# Designing a Nanobody for a Greasy Groove Edged with Positive Charge

The target is a BlaI/MecI/CopY family transcriptional regulator from Thalassobacter; regulators of this family are best known as DNA-binding repressors of antibiotic resistance genes. The site considered here poses a mixed chemical problem. Its floor is oily and partly aromatic, which calls for buried nonpolar side chains, while its rim carries lysine and arginine, which call for acids or for flat groups that can lie against them. A binder has to satisfy both within a few loops.

Target sequence: MPTAAKLRALLKAMEEDLGFTDWPEHSKDIYYALQLLSEDGQHASLAELKKHKLTAEIAYPTLFRGLQKLIEEGKIRRVGTARSGLYEVVGDSSSD

Starting nanobody (VHH) sequence: EVQLVESGGGLVQAGGSLRLSCVASGITIEGDAMAWYRQPPGNERDWVATIEDEETEYADSVKGRFTVSRDNAKNTLYLQMNSLEPEDTATYYCWDFQEDIWGQGTLVTVSS

This is the structural model for those sequences.
């Protein structure tokens, strides 16, 4: 079982590879929650983020800001139109 | 062009009630995540309440006193404010998450 210290160091290195250096912690947690929901075949709404263990403690204003930053930086996108209220992670090999 | 216009602010005595309205134009607000914020004099803008679908969430300072709701037929978001306290004095803003647009605000002054 790796120690918490080793897991934290590994995560930090992986976050640098993902381009998350100096990103707000909550914005990264939003990305990870969306990624996990996507792996389960789901598109996530704000309601799903308020229930997810990584993001449930994040207040709505922080969720709003984090989602906007993730969209602006191309890490996530809205599913269909902005009116859907659903989000998904942009794939690592997004083909356009 | 999307616009949000707040109204219903005014001067009220402590213990009183006010109902704020936020009328949207240029979009249909049904299904949007929307929120109320307030900015007390000389302070930063604070989150008050959010509504998404039928789910609502409130700042601890207003729980049990404020109720956010919307009337889709009138394209209007409401904030019912009961048991008002002087600490509730602020300019109240309506915000739509999907469009990232703010209203211009309505002033609420609660006197003791």
């Amino acid at each position: 079982m790796p120690t918490a210290a080793k897991l934290r160091a590994l995560l930090k290195a992986m976050e640098e590879d993902l381009g998350f250096t100096d990103w707000p912690e909550h914005s990264k947690d939003i990305y990870y929650a969306l990624q996990l929901l996507s792996e389960d075949g789901q598109h996530a709404s704000l309601a799903e983020l308020k229930k997810h263990k990584l993001t449930a403690e994040i207040a709505y204003p922080t969720l709003f800001r984090g989602l906007q930053k993730l969209i602006e930086e191309g890490k996530i996108r809205r599913v269909g139109t902005a009116r859907s209220g659903l989000y998904e992670v942009v794939g690592d090999s997004s083909s356009d | 062009e999307v616009q949000l216009v707040e109204s219903g602010g005014g001067l009220v005595q402590a213990g009183g009630s006010l109902r704020l309205s936020c009328v949207a134009s240029g979009i249909t607000i049904e299904g949007d995540a929307m929120a109320w914020y307030r900015q007390p004099p000389g302070n930063e803008r604070d989150w008050v309440a959010t509504i998404e679908d039928e789910e609502t969430e409130y700042a601890d300072s207003v729980k049990g006193r404020f109720t956010v709701s919307r009337d889709n037929a009138k394209n209007t978001l409401y904030l019912q404010m009961n048991s008002l306290e002087p600490e509730d004095t602020a300019t109240y803003y309506c915000w739509d998450f999907q469009e990232d647009i703010w209203g211009q605000g309505t002033l609420v002054t609660v006197s003791s």

Residues are numbered sequentially along each chain, not by an antibody scheme. On the target, Leu46, Ala47, Tyr60, Phe64 and Leu67 form most of the oily surface. Lys50 sits beside it on a helix, and Arg78, Arg83 and the loop residues Thr81 and Ala82 lie toward the other side. The nanobody faces this site with its three CDR loops.

All structures and effects below are computed, not measured, and real binding may differ. For the starting nanobody, the first baseline, the model finds no dependable placement on the target.

## 1. Variant E55D

The change shortens an acid in CDR2 of the binder by one carbon and keeps its negative charge. It is expected to enhance affinity, and E55D becomes the baseline.

With Asp55 in place, a usable pose appears, in which this residue hydrogen-bonds to target Tyr60 and rests against its ring. There is no reliable earlier pose to compare, so what Glu55 did is unknown. The shorter acid may simply fit better beside the tyrosine.

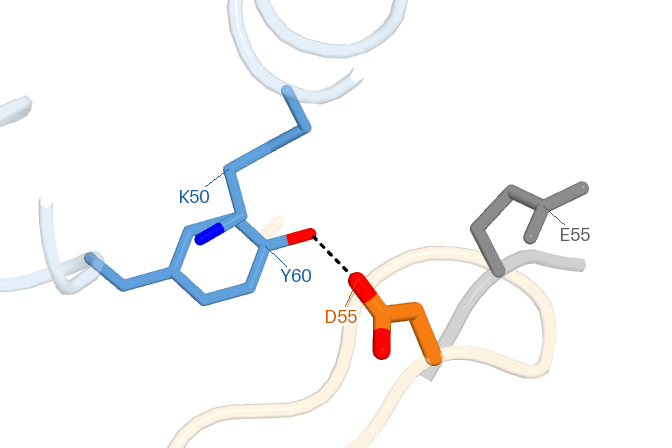
Close-up of E55D, with the old side chain in gray, the new one in orange and target residues Lys50 and Tyr60 in blue. Here and below, any dashes link polar atoms that lie close in one sampled model; the text counts only contacts that most of the models share.

## 2. Variant Q98F

This change, in CDR3, replaces a polar, uncharged side chain with a large aromatic one. Computed binding goes down, and the E55D baseline stays.

In the baseline, Gln98 makes only glancing contact with target Arg78, Ala82 and Arg83, so little is lost by removing it. The variant has no dependable pose, and the contacts therefore do not explain the drop. One possibility is that a bulky nonpolar group is poorly accommodated here while the surrounding loops stay as they are.

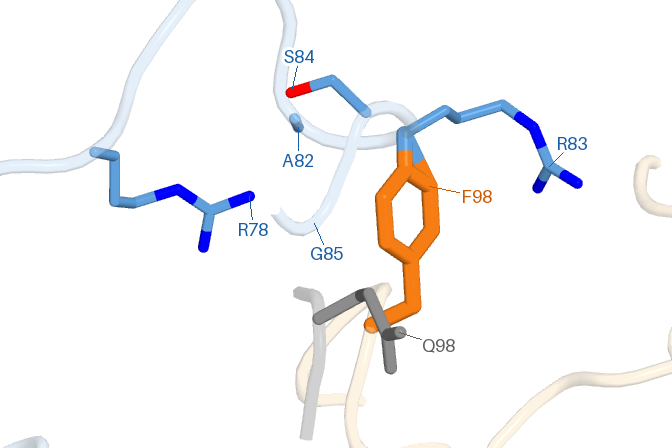
Close-up of Q98F near target residues Arg78, Ala82 and Arg83.

## 3. Variant E57K

Here a CDR2 acid becomes a base, reversing the charge at position 57. The change is expected to reduce affinity sharply, and it is not carried forward.

Glu57 is a busy residue in the baseline. It forms a salt bridge with target Lys50, its side chain hydrogen-bonds to the backbone of Tyr60, and it packs against Ala59 and Tyr60. The variant yields no reliable pose. A likely reason is charge: lysine cannot pair with Lys50 and should repel it.

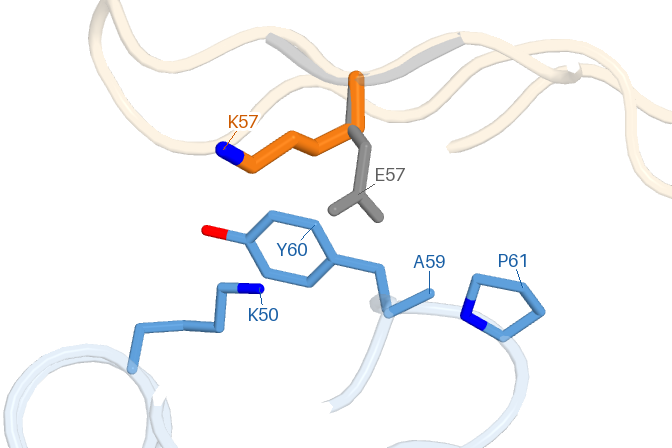
Close-up of E57K, laid onto the earlier design's pose, with target residues Lys50, Ala59 and Tyr60.

## 4. Variant E30Q, D32E, T50N, W95I

Four changes arrive together: E30Q and D32E in CDR1, T50N in CDR2 and W95I in CDR3. Computed binding goes down for the set, and the baseline remains E55D.

Before the changes, Glu30 has no lasting contact with the target, Asp32 forms a salt bridge with Arg83, Thr50 packs on Tyr60 and Phe64, and Trp95 packs on Phe64. No trustworthy pose remains afterward. Losing the broad aromatic surface of Trp95 could plausibly hurt packing on Phe64, but the set does not show which change matters.

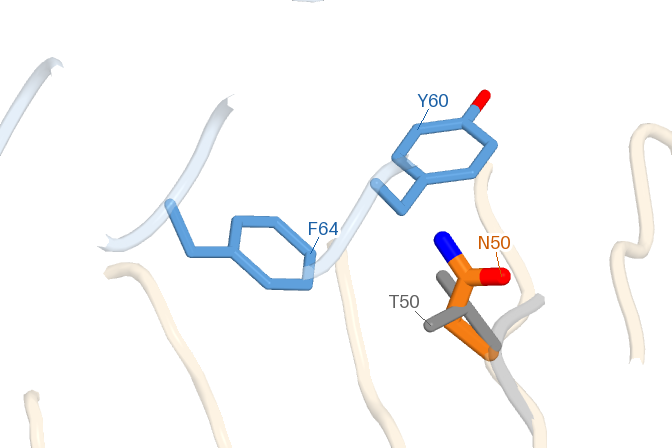
Close-up of T50N, laid onto the earlier design's pose, with target residues Tyr60 and Phe64.

## 5. Variant E52L

The change swaps a charged CDR2 side chain for a nonpolar one of moderate size. It is expected to enhance affinity, and the baseline now carries both E55D and E52L.

Glu52 hydrogen-bonds to target Tyr60 and packs on it. Leu52 gives up that hydrogen bond but packs on Leu46, Ala47 and Tyr60. Elsewhere, Gln98 gains packing on Arg83, while Arg83 loses its salt bridge with Asp32 and a hydrogen bond from the backbone of Thr28. The gain despite these losses suggests that an oily side chain suits this oily patch better than an acid does.

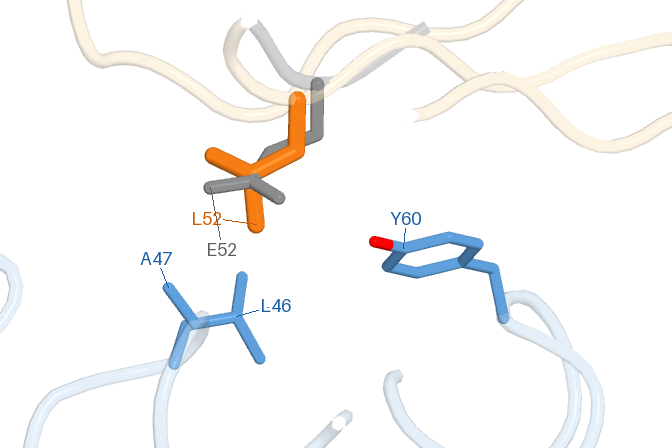
Close-up of E52L with target residues Leu46, Ala47 and Tyr60.

## 6. Variant G26N, T50D, E57D, D100V

This set touches all three loops: G26N in CDR1, T50D and E57D in CDR2, and D100V in CDR3. Together the changes are expected to reduce affinity by a wide margin, so the baseline is unchanged.

Gly26 and Asp100 make only slight contact in the baseline, with Arg83 and Gln68 respectively. The larger stakes are at Thr50, which packs on Tyr60 and Phe64, and at Glu57, with its salt bridge to Lys50 and its contacts at Ala59 and Tyr60. The variant has no dependable pose. Placing a charge at position 50, against two aromatic rings, is a plausible cost, though its share cannot be separated from the rest.

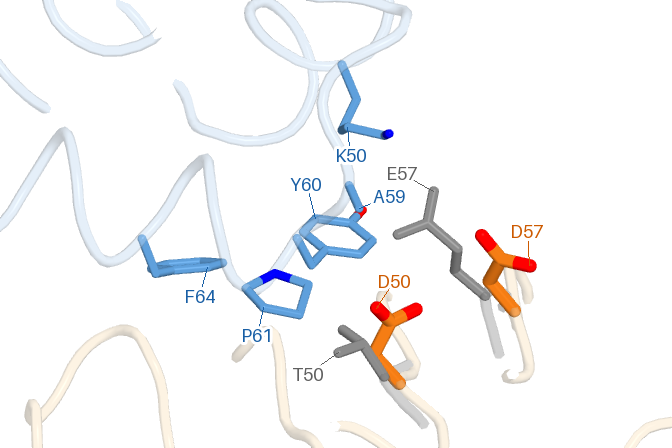
Close-up of T50D and E57D with target residues Lys50, Ala59, Tyr60, Pro61 and Phe64.

## 7. Variant L52I

Leucine and isoleucine have the same atoms and similar oiliness; the change only moves a branch closer to the backbone of CDR2. Even so, computed binding goes down steeply, and Leu52 stays in the baseline.

Leu52 packs on Leu46, Ala47 and Tyr60, whereas the isoleucine variant gives no reliable pose. Size and polarity barely differ, so side-chain shape is the likeliest cause, although no contacts are available to confirm it.

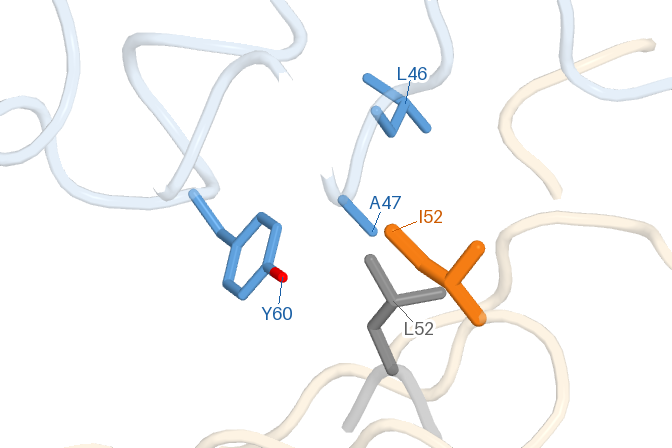
Close-up of L52I with target residues Leu46, Ala47 and Tyr60.

## 8. Variant F97P

At position 97, in CDR3, the change replaces an aromatic side chain with a small, rigid proline. It is expected to reduce affinity, and the baseline keeps Phe97.

Phe97 packs on target Leu46, Phe64, Leu67 and Tyr87; Pro97 retains only Phe64. Packing of Asp55 on Tyr60 and of Gln98 on Arg83 also disappears. The smaller side chain probably covers too little of the oily surface.

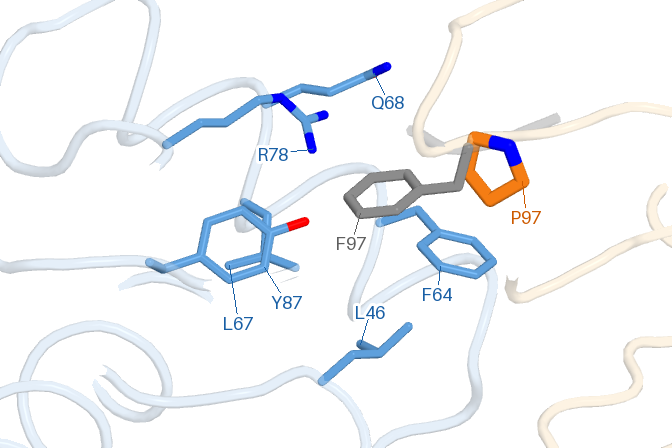
Close-up of F97P with target residues Leu46, Phe64, Leu67 and Tyr87.

## 9. Variant L52V, E57A, F97Y, D100G

Two CDR2 changes, L52V and E57A, combine with two in CDR3, F97Y and D100G. Computed binding goes down by a large amount, and none of the four is kept.

In the baseline, Leu52 and Phe97 cover the oily floor, Glu57 pairs with Lys50, and Asp100 only grazes Gln68. The variant leaves no dependable pose. Alanine cannot form the salt bridge that Glu57 makes, which may contribute, but the effect belongs to the group and says little about Tyr97 by itself.

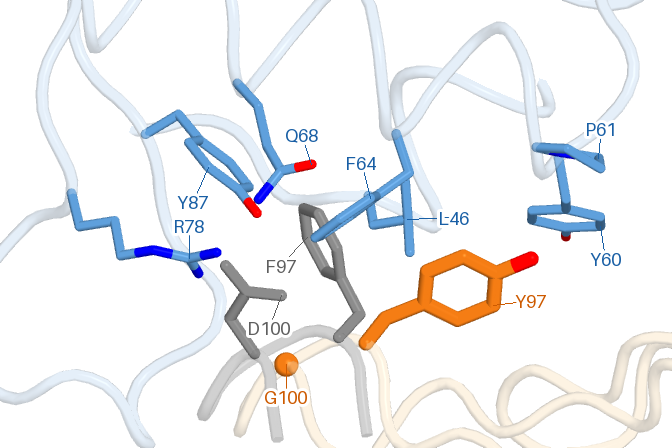
Close-up of F97Y and D100G with target residues Leu46, Phe64, Gln68 and Tyr87.

## 10. Variant D55S, E57P, W95T, F97L

The changes are D55S and E57P in CDR2, with W95T and F97L in CDR3. The combination is expected to reduce affinity greatly, and the baseline stands.

It removes two acids, Asp55 at Tyr60 and Glu57 at Lys50, along with two aromatic residues, Trp95 on Phe64 and Phe97 on the wider oily surface. The model no longer finds a trustworthy pose. Less charge and less aromatic surface together fit the size of the drop, without assigning blame to any one position.

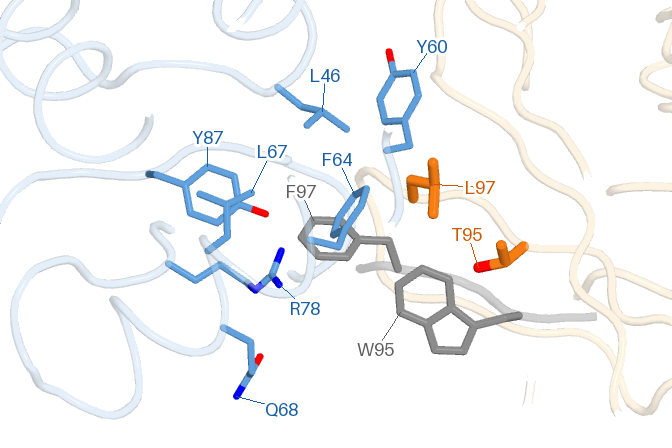
Close-up of W95T and F97L with target residues Leu46, Phe64, Leu67 and Tyr87.

## 11. Variant F97W

This change enlarges the aromatic side chain at position 97 and adds a ring nitrogen that can take part in hydrogen bonding. It is expected to enhance affinity, and Trp97 joins the baseline.

The packing of Phe97 on Leu46, Phe64, Leu67 and Tyr87 is preserved. Trp97 extends it to Gln68 and Arg78 and adds a hydrogen bond to Tyr87. The greater aromatic surface is the probable source of the gain.

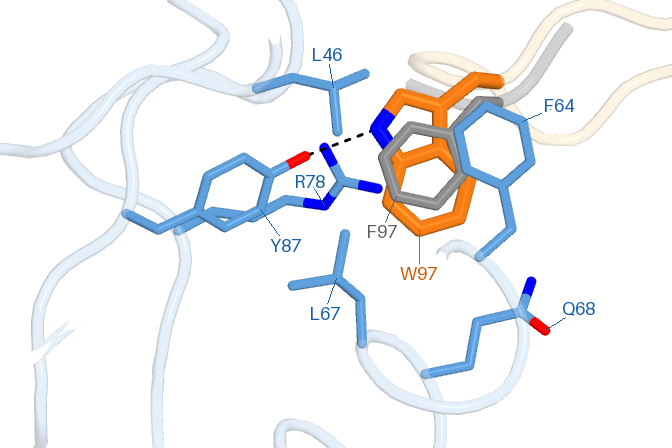
Close-up of F97W with target residues Leu46, Phe64, Leu67, Gln68, Arg78 and Tyr87.

## 12. Variant D32G

In CDR1, the change removes an acidic side chain altogether. Computed binding is essentially unchanged, and the baseline retains Asp32.

By this stage Asp32 has no lasting contact with the target, and neither does Gly32. Gln98 gains packing on Ala82, with no evident benefit. The flat result is reasonable for a side chain that is not engaged.

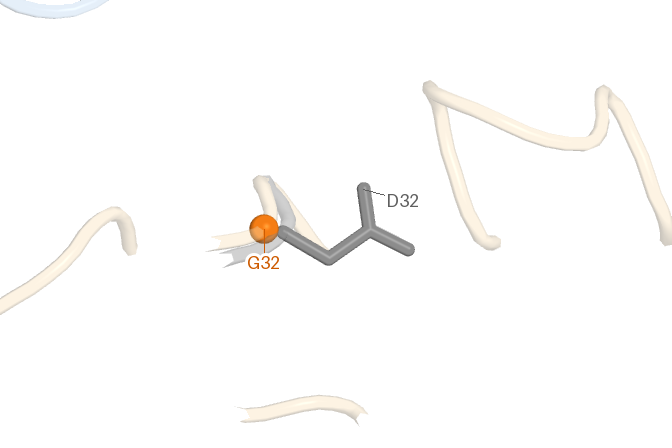
Close-up of D32G, where no target residue is near enough to be drawn.

## 13. Variant T28D, D32G, Q98F, D100N

Two CDR1 changes, T28D and D32G, are joined by two in CDR3, Q98F and D100N. Together they are expected to enhance affinity, and all four enter the baseline.

Phe98 now packs on target Arg78, Thr81, Ala82 and Arg83, and its backbone hydrogen-bonds to Arg78; Gln98 packed only on Arg83. The backbone of Asp28 hydrogen-bonds to Arg83, Gly32 touches that arginine lightly, and Asn100 loses a slight contact with Gln68. Trp97 gives up packing on Arg78 and Tyr87. The broader contact of Phe98 may account for much of the gain, but Q98F lowered computed binding when made alone on an earlier baseline, so its value seems to depend on its surroundings.

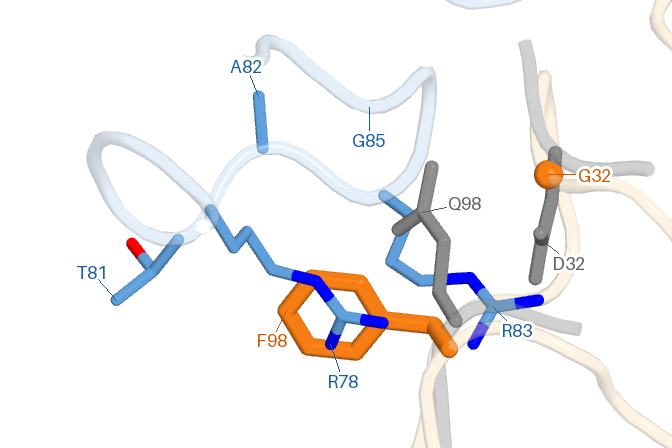
Close-up of D32G and Q98F with target residues Arg78, Thr81, Ala82 and Arg83.

## 14. Variant W97F

The change returns position 97 to phenylalanine, now beside Phe98. Computed binding holds level, and the baseline keeps Trp97.

Trp97 packs on Phe64, Leu67 and Gln68 and hydrogen-bonds to Tyr87. Phe97 loses that hydrogen bond but adds packing on Leu46. Phe98 shifts as well, leaving Arg78 and Thr81 for Leu46 and Gly85, while Ile27 reaches Arg83. These exchanges appear to balance, so the advantage of tryptophan seen earlier is not evident in this setting.

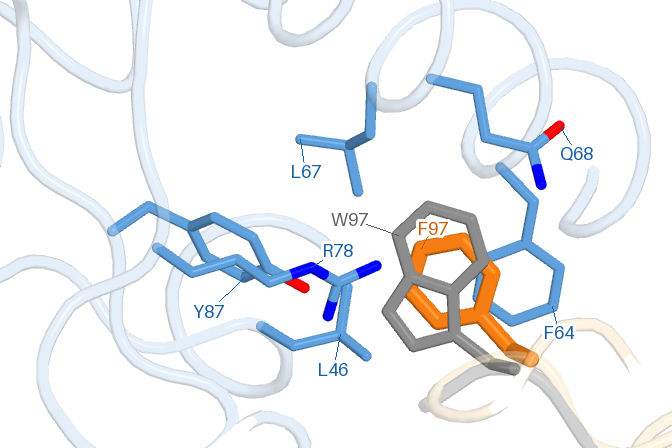
Close-up of W97F with target residues Leu46, Phe64, Leu67, Gln68 and Tyr87.

## 15. Variant T50W

A small CDR2 side chain becomes the largest one available. The change is expected to reduce affinity, and Thr50 remains.

Thr50 packs on Tyr60 and Phe64, and Trp50 adds Pro61. Its neighbors pay for this: Leu52 loses Ala47, Trp95 loses Phe64, and the backbone hydrogen bond from Phe98 to Arg78 disappears. Trp97 does gain packing on Ile71 and Arg78. The likely problem is bulk that displaces better-placed residues.

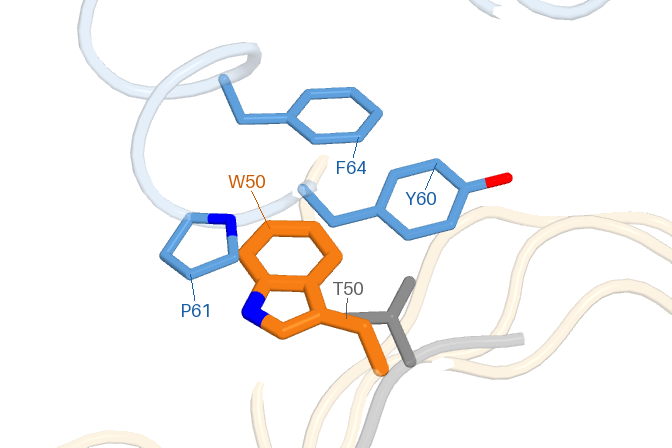
Close-up of T50W with target residues Tyr60, Pro61 and Phe64.

## 16. Variant F98Y

The change adds a hydroxyl group to the aromatic ring at position 98 in CDR3. Computed binding stays about where it was, and Phe98 is retained.

Tyr98 still packs on Ala82 and Arg83 but loses Arg78, Thr81 and the backbone hydrogen bond. In compensation, Ile27 packs on Arg83, and Trp97 packs on Arg78 and Tyr87. Keeping an aromatic ring against Arg83 may be what matters most.

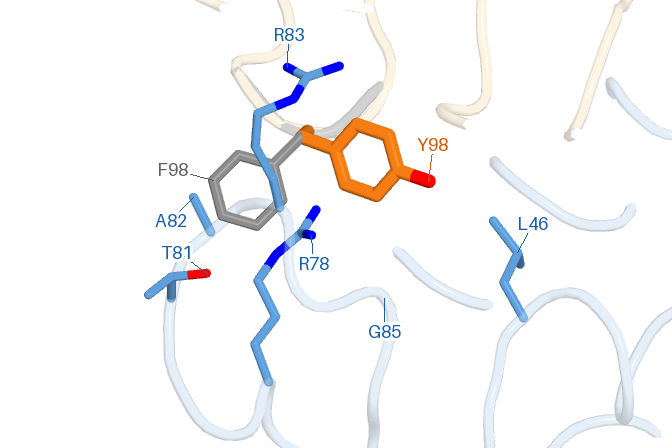
Close-up of F98Y with target residues Arg78, Thr81, Ala82 and Arg83.

## 17. Variant F98I

At the same position, this change keeps an oily side chain but removes the ring. It is expected to reduce affinity, and the baseline is unchanged.

Ile98, like Tyr98, packs on Ala82 and Arg83 and lacks the other contacts of Phe98, so those losses alone cannot explain the drop. The missing aromatic ring is a reasonable explanation, since a flat ring can stack on arginine in a way isoleucine cannot.

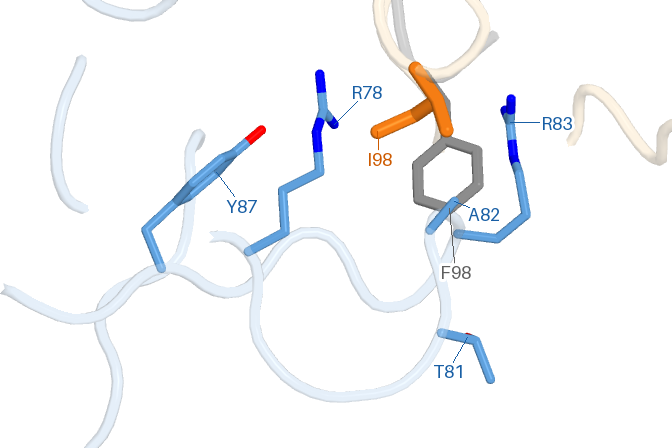
Close-up of F98I with target residues Arg78, Thr81, Ala82 and Arg83.

## 18. Variant I27F, D28R, G31R, G32Q

All four changes fall in CDR1: I27F, D28R, G31R and G32Q. Computed binding goes down, and the baseline is kept.

Phe27 and Gln32 touch Arg83 as lightly as the residues they replace. Arg28 loses the backbone hydrogen bond to Arg83, and Arg31 loses a slight contact with Arg83 and Ser84. Away from the changes, the salt bridge between Asp96 and Arg83 is lost, as are the contacts of Phe98 with Arg78. Adding two positive charges near an arginine probably causes repulsion, though the four effects cannot be separated.

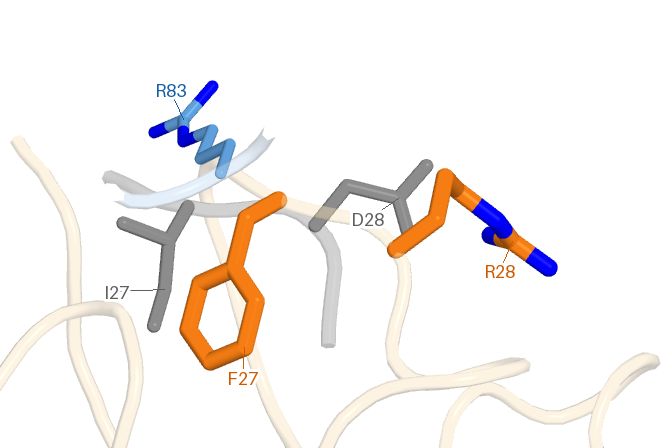
Close-up of I27F and D28R with target residue Arg83.

## The best design

The strongest design by prediction is the baseline set by the T28D, D32G, Q98F, D100N variant, which also carries E55D, E52L and F97W. Its affinity is expected to be far higher than that of the starting nanobody, and its modelled pose is dependable.

Best design sequence: EVQLVESGGGLVQAGGSLRLSCVASGIDIEGGAMAWYRQPPGNERDWVATILDEDTEYADSVKGRFTVSRDNAKNTLYLQMNSLEPEDTATYYCWDWFENIWGQGTLVTVSS

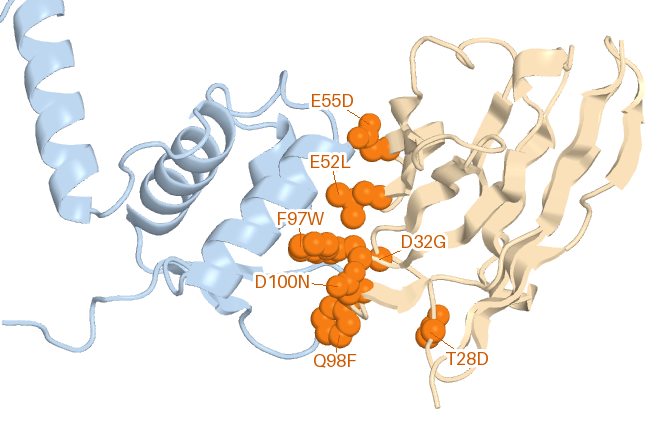
The whole complex, with the target in pale blue, the binder in pale orange and the side chains that differ from the start shown as orange spheres.

## What this target wants from a binder

The predictions favor an oily center flanked by well-placed acids. At position 52, leucine suits Leu46, Ala47 and Tyr60; glutamate is poorer, and isoleucine much poorer. Position 97 calls for a large aromatic side chain over Phe64 and Leu67. Tryptophan beats phenylalanine in one setting and equals it in another, while proline is too small. Trp95 also packs on Phe64, but it was replaced only within sets, so its importance is likely rather than shown.

Position 57 favors glutamate, which pairs with Lys50; lysine there is strongly disfavored, and every set that replaced this glutamate also fared far worse. Asp55 is a good partner for Tyr60. At position 50, the modest threonine is preferred over tryptophan, with asparagine and aspartate tested only in company.

Near Arg83, the predictions favor an aromatic residue at position 98, where phenylalanine and tyrosine are equivalent and isoleucine is weaker. That preference holds in the later setting, not the earliest one. Asp96 supplies a salt bridge to the same arginine but was never varied. In CDR1, Asp28 contributes through its backbone, and position 32 tolerates glycine. Extra positive charge in that loop is best avoided, a caution that rests on one combined variant.